Reading a nanobody interface against an eRF1 domain-containing protein, one trial at a time

The target is an eRF1 domain-containing protein, and the sequence below may be only one domain of it. The binder is a nanobody, a single antibody domain that reaches its target largely through three loops, CDR1, CDR2 and CDR3. All structures and binding outcomes here are computed predictions, not laboratory measurements.

Target sequence: MDLVRIIGENRSERLVILGDKELAPRLGESLPPHLKDRLVGVQSVHQPRELGEMLELALPHFLRAEVREDVDLLSRLKEGVMRGGPATIGEEEVRAMFEQGRVETLILHPRDGDVARAEMHNQLVLIAQDYRTEVAFVDEPGVLDETDGVGALLRW

Starting binder sequence: EVQLVESGGGLVQAGDSLRLSCTASGRTSGSYFMAWFRQAPGKEREFVSVIFLDRGRTDYADSVRGRFSISADSAKNTVYLQMNSLKPEDTAVYYCAVLDLVYDDTTGGYLLYVHWGQGTQVTVSS

A model of the two together, with the target as the first chain:
Amino acid sequence: MDLVRIIGENRSERLVILGDKELAPRLGESLPPHLKDRLVGVQSVHQPRELGEMLELALPHFLRAEVREDVDLLSRLKEGVMRGGPATIGEEEVRAMFEQGRVETLILHPRDGDVARAEMHNQLVLIAQDYRTEVAFVDEPGVLDETDGVGALLRW
Amino acid sequence: EVQLVESGGGLVQAGDSLRLSCTASGRTSGSYFMAWFRQAPGKEREFVSVIFLDRGRTDYADSVRGRFSISADSAKNTVYLQMNSLKPEDTAVYYCAVLDLVYDDTTGGYLLYVHWGQGTQVTVSS
């Protein structure tokens, strides 16, 4: 089966290489710089696999990169709140910032079994979509641990 | 750049159905693979389903096979996940993703590109 594809030149895309344990790293090293910058992992694969299996093998690499970004987001949120920068925490505060058009990134920390939080988070996601605001669900511990699980990085 | 907009998440009871949608906008380059993943709090994100937009082939994780159905409306650049017979174990943030897979003849390897959506929360109560 021929793979029908168009190489994405999207700078925000993440890339994992899957292949032979010796040849796959060489492919990674041969990439042009703009693709190397998006490479988050090289995964050894012994034989051809179904797409679902390849996705499962690649997933840990993508997730490690996402964890690094999530930790950075939480650090920026904490710094902004503690030092009076452009950030806020709490549902009421974030809703007010949306009304002012100030929300750059909505940060949500889900909690297992918390139905009211999940409903509130989904409402905020809809608001963020209306304002074309970036949303991040973060599972990492940090400044949102003892809160309603809502924070925002602000444009000003 | 590609923008992904997920919707349809919410609270339902075990046994209910729910339909998620994901619309891709911005730069489109032809045939894609679109997929759903999910992540329960405190757990690792896992594969749910994928659709090959060029020919409509689908695949599913074993935990959802027979209960979930993925489909696409290419005219709207939208992918749907129909979730039937929902269980509390299906509670998670569901992520849409756009994927591209490039085969390299020289090394026999694959380059897998992913762009993640922002997520939508599904809660299934018993």
């Amino acid at each position: 089966m021929d793979l029908v594809r168009i190489i994405g030149e999207n700078r925000s895309e993440r890339l994992v290489i899957l292949g032979d344990k010796e040849l796959a790293p060489r492919l990674g090293e041969s990439l042009p710089p703009h693709l190397k910058d998006r490479l988050v992992g090289v995964q050894s694969v012994h034989q051809p696999r179904e797409l679902g299996e390849m996705l499962e093998l690649a997933l840990p690499h993508f997730l490690r990169a996402e964890v690094r970004e999530d930790v950075d987001l939480l650090s920026r949120l904490k710094e902004g709140v503690m030092r009076g920068g452009p950030a806020t925490i709490g549902e009421e505060e974030v809703r007010a910032m949306f009304e002012q058009g100030r929300v750059e990134t909505l940060i949500l920390h889900p909690r297992d079994g918390d139905v009211a939080r999940a409903e509130m988070h989904n409402q905020l996601v809809l608001i963020a979509q209306d304002y074309r605001t970036e949303v991040a669900f973060v599972d990492e511990p940090g400044v949102l641990d003892e809160t309603d699980g809502v924070g925002a990085l602000l444009r000003w | 750049e590609v923008q992904l907009v997920e919707s349809g998440g919410g609270l339902v009871q075990a046994g209910d159905s729910l339909r998620l949608s994901c619309t891709a906008s911005g730069r489109t380059s032809g045939s894609y693979f679109m997929a759903w993943f999910r992540q329960a709090p405190g757990k690792e994100r896992e594969f749910v389903s994928v659709i090959f937009l060029d020919r409509g082939r689908t695949d599913y994780a074993d935990s959802v096979r027979g209960r979930f159905s993925i489909s696409a409306d290419s005219a709207k650049n939208t992918v749907y996940l129909q979730m039937n017979s929902l269980k509390p174990e299906d509670t998670a943030v569901y992520y849409c993703a756009v994927l591209d897979l490039v085969y390299d003849d020289t090394t026999g390897g694959y380059l897998l590109y992913v762009h993640w959506g922002q997520g939508t929360q599904v809660t299934v109560s018993s």

Residues are numbered straight along each chain, not by an antibody scheme.

The target's site is mostly greasy. One strand, Arg14 to Leu18, offers its backbone for pairing. Around it lie helix residues such as Leu3, Ile6, Ile7, Leu23, Leu27, Leu51, Met54, Leu55 and Phe62. Charged Glu13 and Glu66 lie among them. In the starting model, the binder's CDR3 runs along the target strand, with Tyr110, Leu112 and Val114 forming backbone hydrogen bonds to Leu18, Val16 and Arg14. Each trial below changes the incumbent, the best design so far, which at first is the starting design.

Trial 1 concerns CDR1. Is the Y32I variant predicted to be the better binder here?

Result: No, it is predicted to be far worse. Neither the binder's old Tyr32 nor the new Ile32 has a lasting contact with the target, yet the modelled pose shifts. Binder residues Val5, Phe52 and Asp104 lose their contacts with target Gln129, Leu51 and Leu27. The harm is probably indirect, since an aromatic, partly polar side chain is lost away from the target. The incumbent stays.

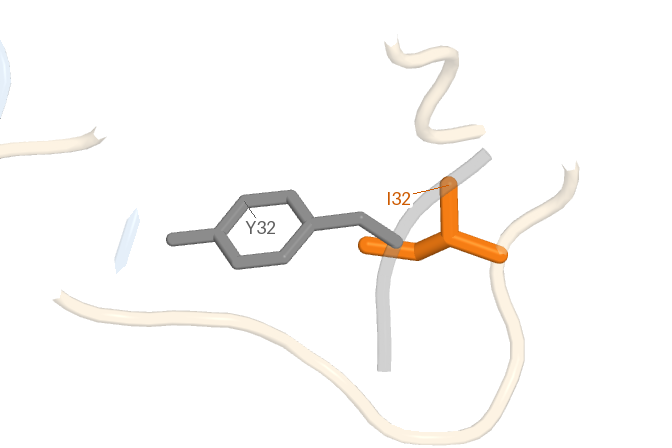
Y32I in close-up, with the old side chain gray and the new one orange; no target residue, which would be blue, is close enough to be drawn. In every panel, a dashed line is a polar contact in that particular model; the text goes by what most predictions agree on, which may be fewer bonds.

Trial 2 changes all three loops at once. Would the variant with S29M in CDR1, R55F in CDR2 and L112E in CDR3 bind the target less well than the incumbent?

Result: Yes, far less well, by prediction. Binder Leu112 had paired with target Val16 through its backbone and rested against Leu18, Leu55 and Phe62. Ser29 only grazed Ile6, and Arg55 had no lasting contact. The variant's placement is too uncertain to read new contacts from. A charged Glu112 probably sits badly among greasy residues, but three edits came together and their shares are unknown. The incumbent stays.

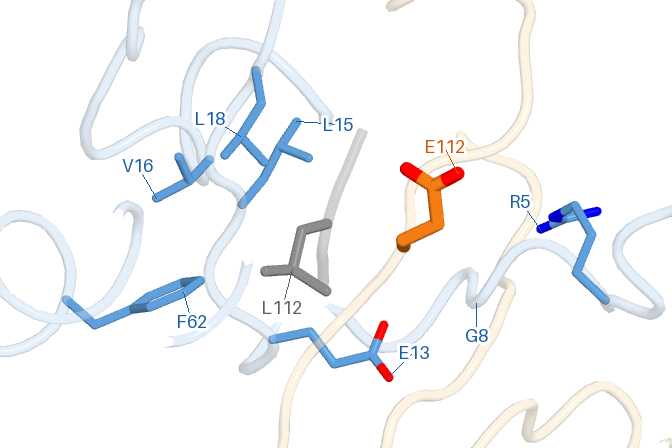
L112E laid onto the earlier design's pose, with target residues Arg5, Gly8, Glu13, Leu15, Val16, Leu18 and Phe62.

Trial 3 makes a single edit in CDR3. Does Y103K strengthen the predicted binding of the binder to the target?

Result: No, predicted binding gets much weaker. Binder Tyr103 had only a faint touch on target Leu3, and the model gives no dependable placement for the Lys103 variant. So small a contact doesn't explain so large a drop. The incumbent stays.

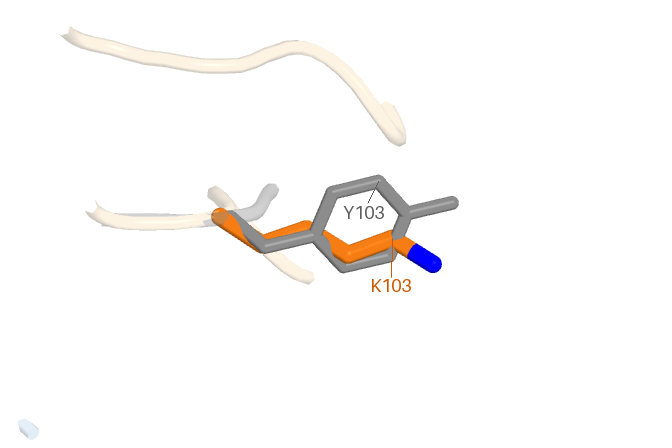
Y103K in close-up, with no target residue close enough to be drawn.

Trial 4 puts three edits into CDR3. Is the L101R, Y110N, L111F variant predicted to be the better binder here?

Result: No, it is predicted to be far worse. Before, binder Leu101 touched target Met54, Tyr110 touched Met54 and paired with Leu18, and Leu111 lay against Leu15 and Leu27. Now Arg101 merely brushes Leu51, Asn110 has no lasting contact, and Phe111 meets Ile6 and Leu35. The pose shifts, and Leu112 pairs with Ile6 instead of Val16. Putting charge and polarity in place of greasy contacts may contribute, though the trial can't separate the edits. The incumbent stays.

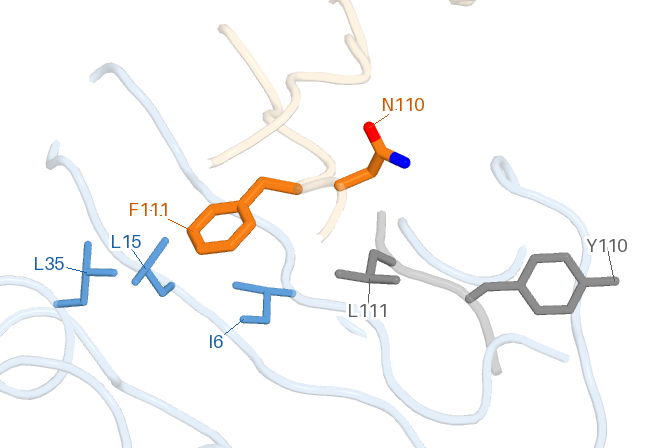
L111F and Y110N, with the old binder laid onto the new pose, beside target residues Ile6, Leu15 and Leu35.

Trial 5 turns to the start of CDR3. Would the D100F variant bind the target less well than the incumbent?

Result: No, it is predicted to bind about as well. Binder Asp100 had no lasting target contact, whereas Phe100 reaches target Ile6. Tyr113 also gains Leu3 and Ile7, while Leu99 loses Leu55. The new greasy contacts may be offset by that loss. The edit isn't carried forward.

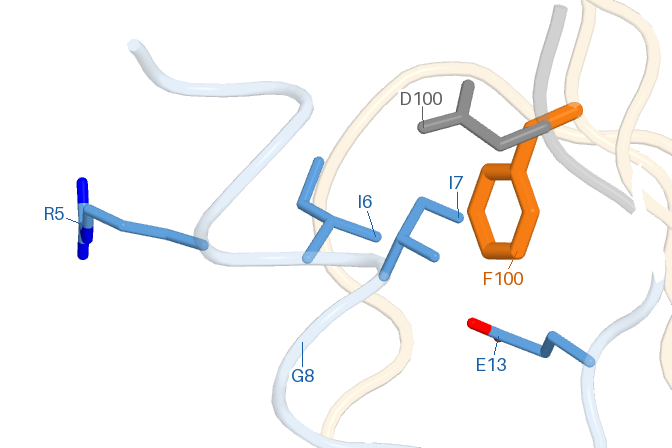
D100F in close-up, with target residues Arg5, Ile6, Ile7, Gly8 and Glu13.

Trial 6 returns to the middle of the paired stretch of CDR3. Does L112P strengthen the predicted binding?

Result: No, predicted binding gets much weaker. Binder Leu112 had its backbone pairing with target Val16 and its side chain against Leu18, Leu55 and Phe62. With Pro112 the model no longer settles on a dependable placement. Proline's rigid ring probably suits this paired backbone poorly. The incumbent stays.

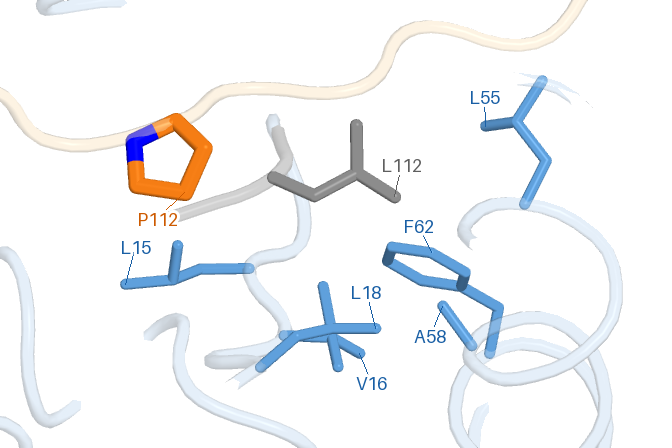
L112P laid onto the earlier design's pose, with target residues Leu15, Val16, Leu18, Leu55, Ala58 and Phe62.

Trial 7 combines three CDR3 edits, one of them seen before. Is the Y103K, G109V, Y113L variant predicted to be the better binder here?

Result: Yes, it is predicted to be better. Binder Gly109 only grazed target Leu18 and Gly19, while Val109 lies against Leu23, Ala24 and Leu27. Leu113 keeps Glu13 but gives up Leu15, and Lys103 has no lasting contact. Leu111 gains Leu3, while Val5, Asp104 and Gln118 each lose a contact. Valine's added greasy surface may help, but the gain belongs to the set. Y103K, so costly alone, is evidently tolerated in this company. All three edits are carried forward.

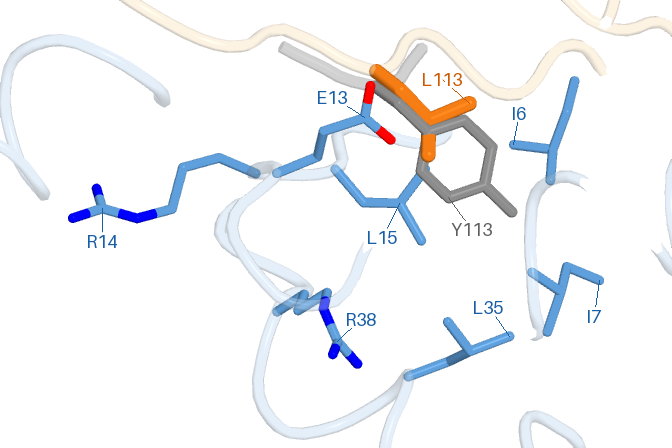
Y113L in close-up, with target residues Ile6, Ile7, Glu13, Arg14, Leu15, Leu35 and Arg38.

Trial 8 edits CDR1 and CDR3 together. Would the S29P, Y110S, L111Y variant bind the target less well than the incumbent?

Result: Yes, far less well, by prediction. Binder Tyr110 had paired with target Leu18 and touched Met54, but Ser110 only skims Ile6. Position 111 trades Leu3 for Ile6 and keeps Leu15, and Pro29 loses a faint touch on Ile6. Leu11, Pro41 and Leu101 also lose contacts. Small, polar Ser110 probably fills less of the greasy surface, though no single edit can be blamed. The incumbent stays.

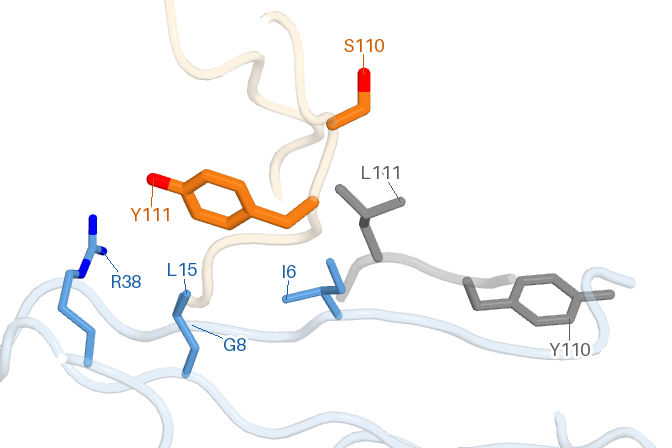
L111Y and Y110S, with the old binder laid onto the new pose, beside target residues Ile6, Gly8, Leu15 and Arg38.

Trial 9 tries another side chain at CDR3 position 112. Does L112I strengthen the predicted binding?

Result: No, predicted binding stays about the same. Binder Ile112 keeps the backbone pairing with target Val16 and the contacts with Leu55 and Phe62, and it adds Leu18, Met54 and Ala58. Phe37 and Leu99, however, both let go of Leu55. Leucine and isoleucine are equally large and greasy, which probably explains the near tie. The edit isn't carried forward.

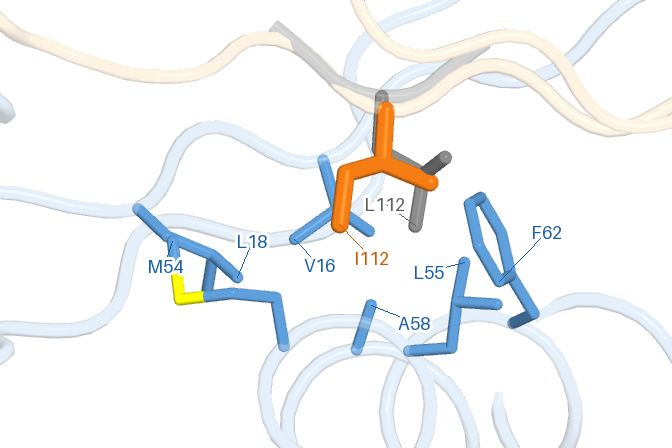
L112I in close-up, with target residues Val16, Leu18, Met54, Leu55, Ala58 and Phe62.

Trial 10 adds a hydroxyl group in CDR1. Is the F33Y variant predicted to be the better binder here?

Result: No, it is predicted to be comparable. Both binder Phe33 and Tyr33 rest against target Leu51. Elsewhere Trp116 gains Phe62 and Phe52 loses Leu51. The aromatic ring, common to both side chains, probably does most of the work. The edit isn't carried forward.

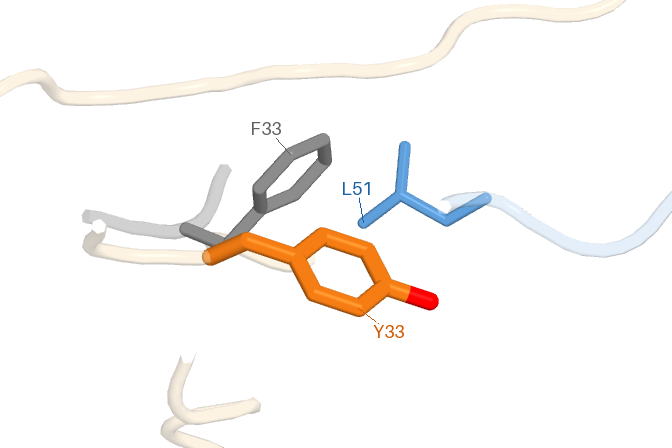
F33Y in close-up, with target residue Leu51.

Trial 11 enlarges a CDR3 side chain slightly. Would the V109I variant bind the target less well than the incumbent?

Result: No, it is predicted to bind about as well. Binder Val109 touched target Leu23, Ala24 and Leu27, and Ile109 keeps the two leucines. Leu111 gains Ile17 while Leu101 loses Met54. Both side chains are greasy, and the extra bulk seems to bring no clear benefit. The edit isn't carried forward.

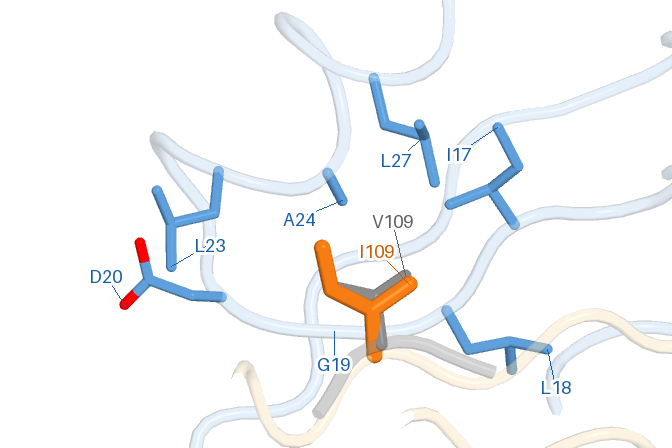
V109I in close-up, with target residues Ile17, Leu18, Gly19, Asp20, Leu23, Ala24 and Leu27.

Trial 12 swaps one greasy CDR3 side chain for another. Does L111I strengthen the predicted binding?

Result: Yes, it strengthens predicted binding. Binder Leu111 touched target Leu3 and Leu15, while Ile111 touches both and adds Ile7 and Leu27. Val109 also gains Gly19. The two side chains are the same size, so isoleucine's different shape probably accounts for the better fit. L111I joins the three edits already held.

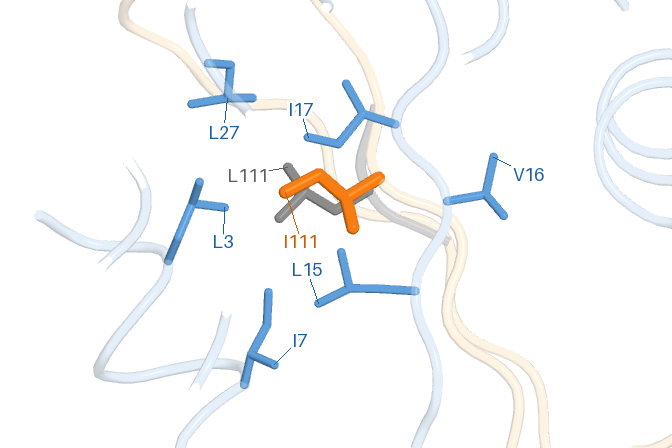
L111I in close-up, with target residues Leu3, Ile7, Leu15, Val16, Ile17 and Leu27.

Trial 13 alters three CDR3 positions. Is the V109S, L113I, V114Y variant predicted to be the better binder here?

Result: No, it is predicted to be worse. Binder Val109 sat firmly against target Gly19, Leu23, Ala24 and Leu27, but Ser109 makes only faint touches there. Ile113 keeps Ile7 and Glu13. Tyr114 keeps its backbone pairing with Arg14 and adds side-chain contacts with Arg14 and Val40. Small, polar serine is a plausible weak point, though the edits aren't separated. The incumbent stays.

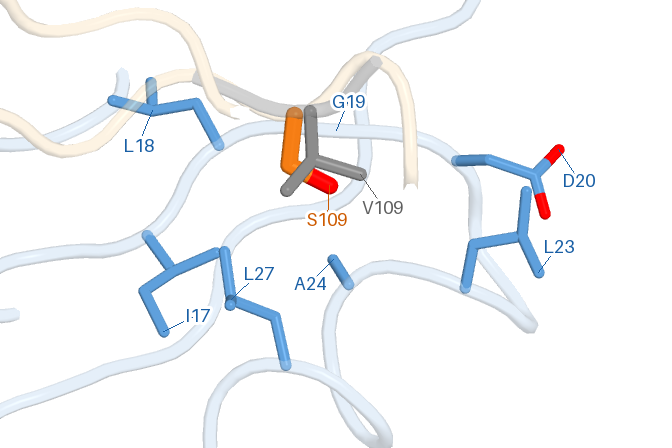
V109S in close-up, with target residues Ile17, Leu18, Gly19, Asp20, Leu23, Ala24 and Leu27.

Trial 14 repeats an earlier edit, now with Ile111 in place. Would the L112I variant bind the target less well than the incumbent?

Result: No, it is predicted to bind about as well. Binder Ile112 again keeps its pairing with target Val16 and adds Leu18, Met54 and Ala58. Phe33 gains Leu55, while Leu99, Leu101 and Val109 each lose a contact. Two similar greasy side chains again appear interchangeable. The edit isn't carried forward.

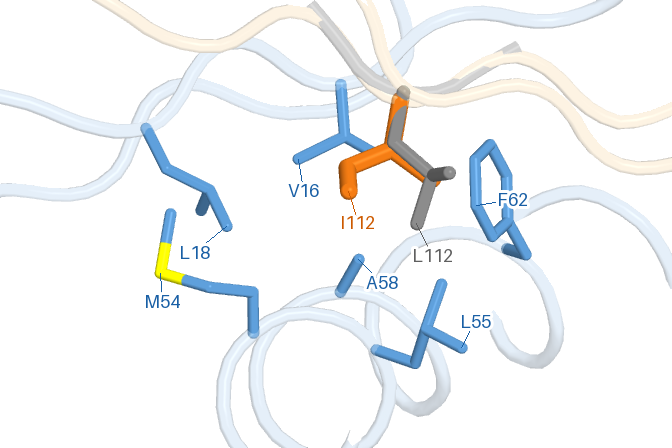
L112I in close-up, with target residues Val16, Leu18, Met54, Leu55, Ala58 and Phe62.

Trial 15 tests a polar side chain in CDR3. Does I111Q strengthen the predicted binding?

Result: No, predicted binding gets much weaker. Binder Ile111 lay firmly against target Leu3, Ile7, Leu15 and Leu27, whereas Gln111 only skims Leu3, Leu15, Val16 and Leu27. Arg45 gains a salt bridge with Glu66, which evidently doesn't make up for it. A polar side chain probably suits this greasy pocket poorly. The incumbent stays.

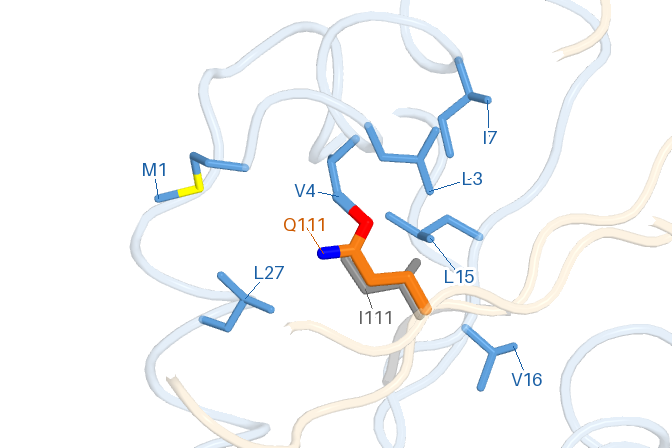
I111Q in close-up, with target residues Met1, Leu3, Val4, Ile7, Leu15, Val16 and Leu27.

Trial 16 brings an aromatic ring to the start of CDR3. Is the L99F variant predicted to be the better binder here?

Result: Yes, it is predicted to be better. Binder Leu99 touched target Leu55, and Phe99 touches both Leu55 and Phe62. Phe33 gains Leu55, and the Gln121 side chain gains a hydrogen bond to the backbone of Ala118. Val2, Asp104 and Val109 each lose a contact. The larger aromatic side chain probably covers more greasy surface. L99F is carried forward.

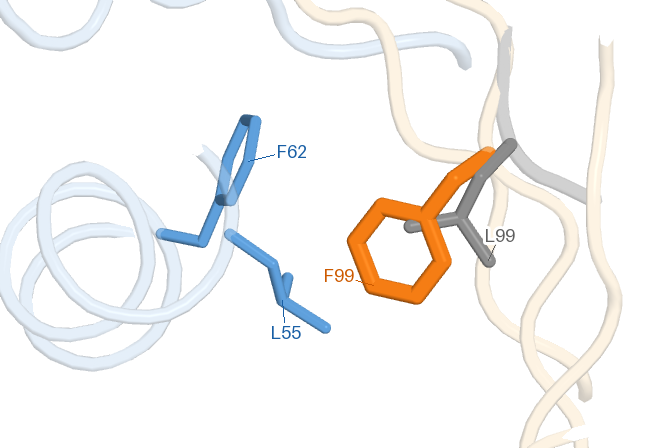
L99F in close-up, with target residues Leu55 and Phe62.

Trial 17 reverses that edit and adds two more in CDR3. Would the F99L, V102S, L112I variant bind the target less well than the incumbent?

Result: Yes, far less well, by prediction. Binder Leu99 keeps target Leu55 but loses Phe62, and Ser102 loses Val102's contact with Ile6. Ile112 keeps its pairing with Val16 but gives up Leu55. This variant differs from the one in trial 14 only by V102S, so losing that greasy side chain is a likely contributor, though the two were judged against different incumbents. The incumbent stays.

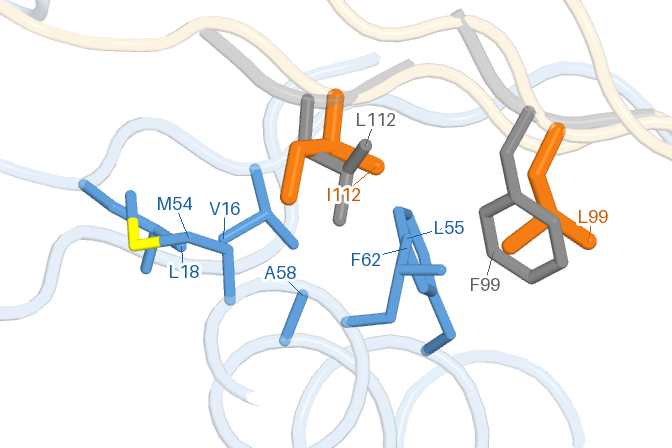
L112I and F99L in close-up, with target residues Val16, Leu18, Met54, Leu55, Ala58 and Phe62.

The overall best is therefore the design from trial 16, carrying L99F, Y103K, G109V, L111I and Y113L. It is predicted to bind far better than the starting design, with a confidently modelled interface.

Final binder sequence: EVQLVESGGGLVQAGDSLRLSCTASGRTSGSYFMAWFRQAPGKEREFVSVIFLDRGRTDYADSVRGRFSISADSAKNTVYLQMNSLKPEDTAVYYCAVFDLVKDDTTGVYILLVHWGQGTQVTVSS

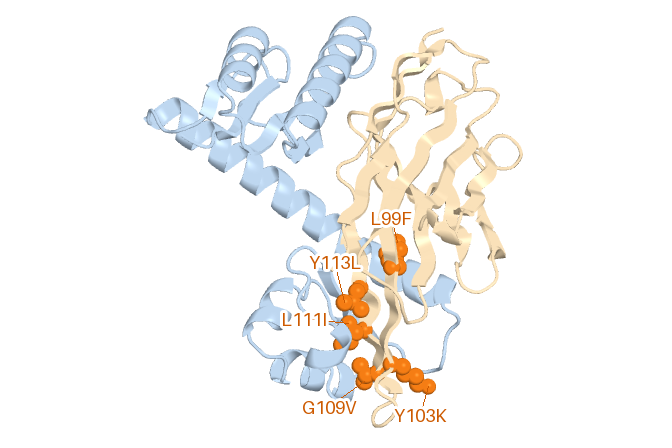
The whole final complex, with the target pale blue, the binder pale orange and the side chains that differ from the start shown as orange spheres.

What does this target want from a binder? The predictions favor a CDR3 that pairs with the target strand and presents greasy side chains on both sides of it. Binder position 111 carries much of the interface and favors isoleucine, against Leu3, Ile7, Leu15 and Leu27. Glutamine there is costly, and phenylalanine and tyrosine appeared only in losing combinations. Position 112 accepts leucine or isoleucine. Proline fails there, and glutamate is suspect, having been tried only alongside other edits.

Position 99 favors phenylalanine, against Leu55 and Phe62. Position 109 suits valine or isoleucine near Leu23 and Leu27, while serine looks doubtful. Position 110 is best left as tyrosine, since both variants that replaced it lost the pairing with Leu18, though other edits came with them. Valine at 102 also seems worth keeping. In CDR1, position 33 takes either phenylalanine or tyrosine against Leu51.

Above all, the predictions advise against putting polar or charged side chains where the target is greasy. Two cautions remain. Tyr32 matters without touching the target, and Y103K fails alone yet is tolerated in company, so contacts alone don't settle an edit's worth.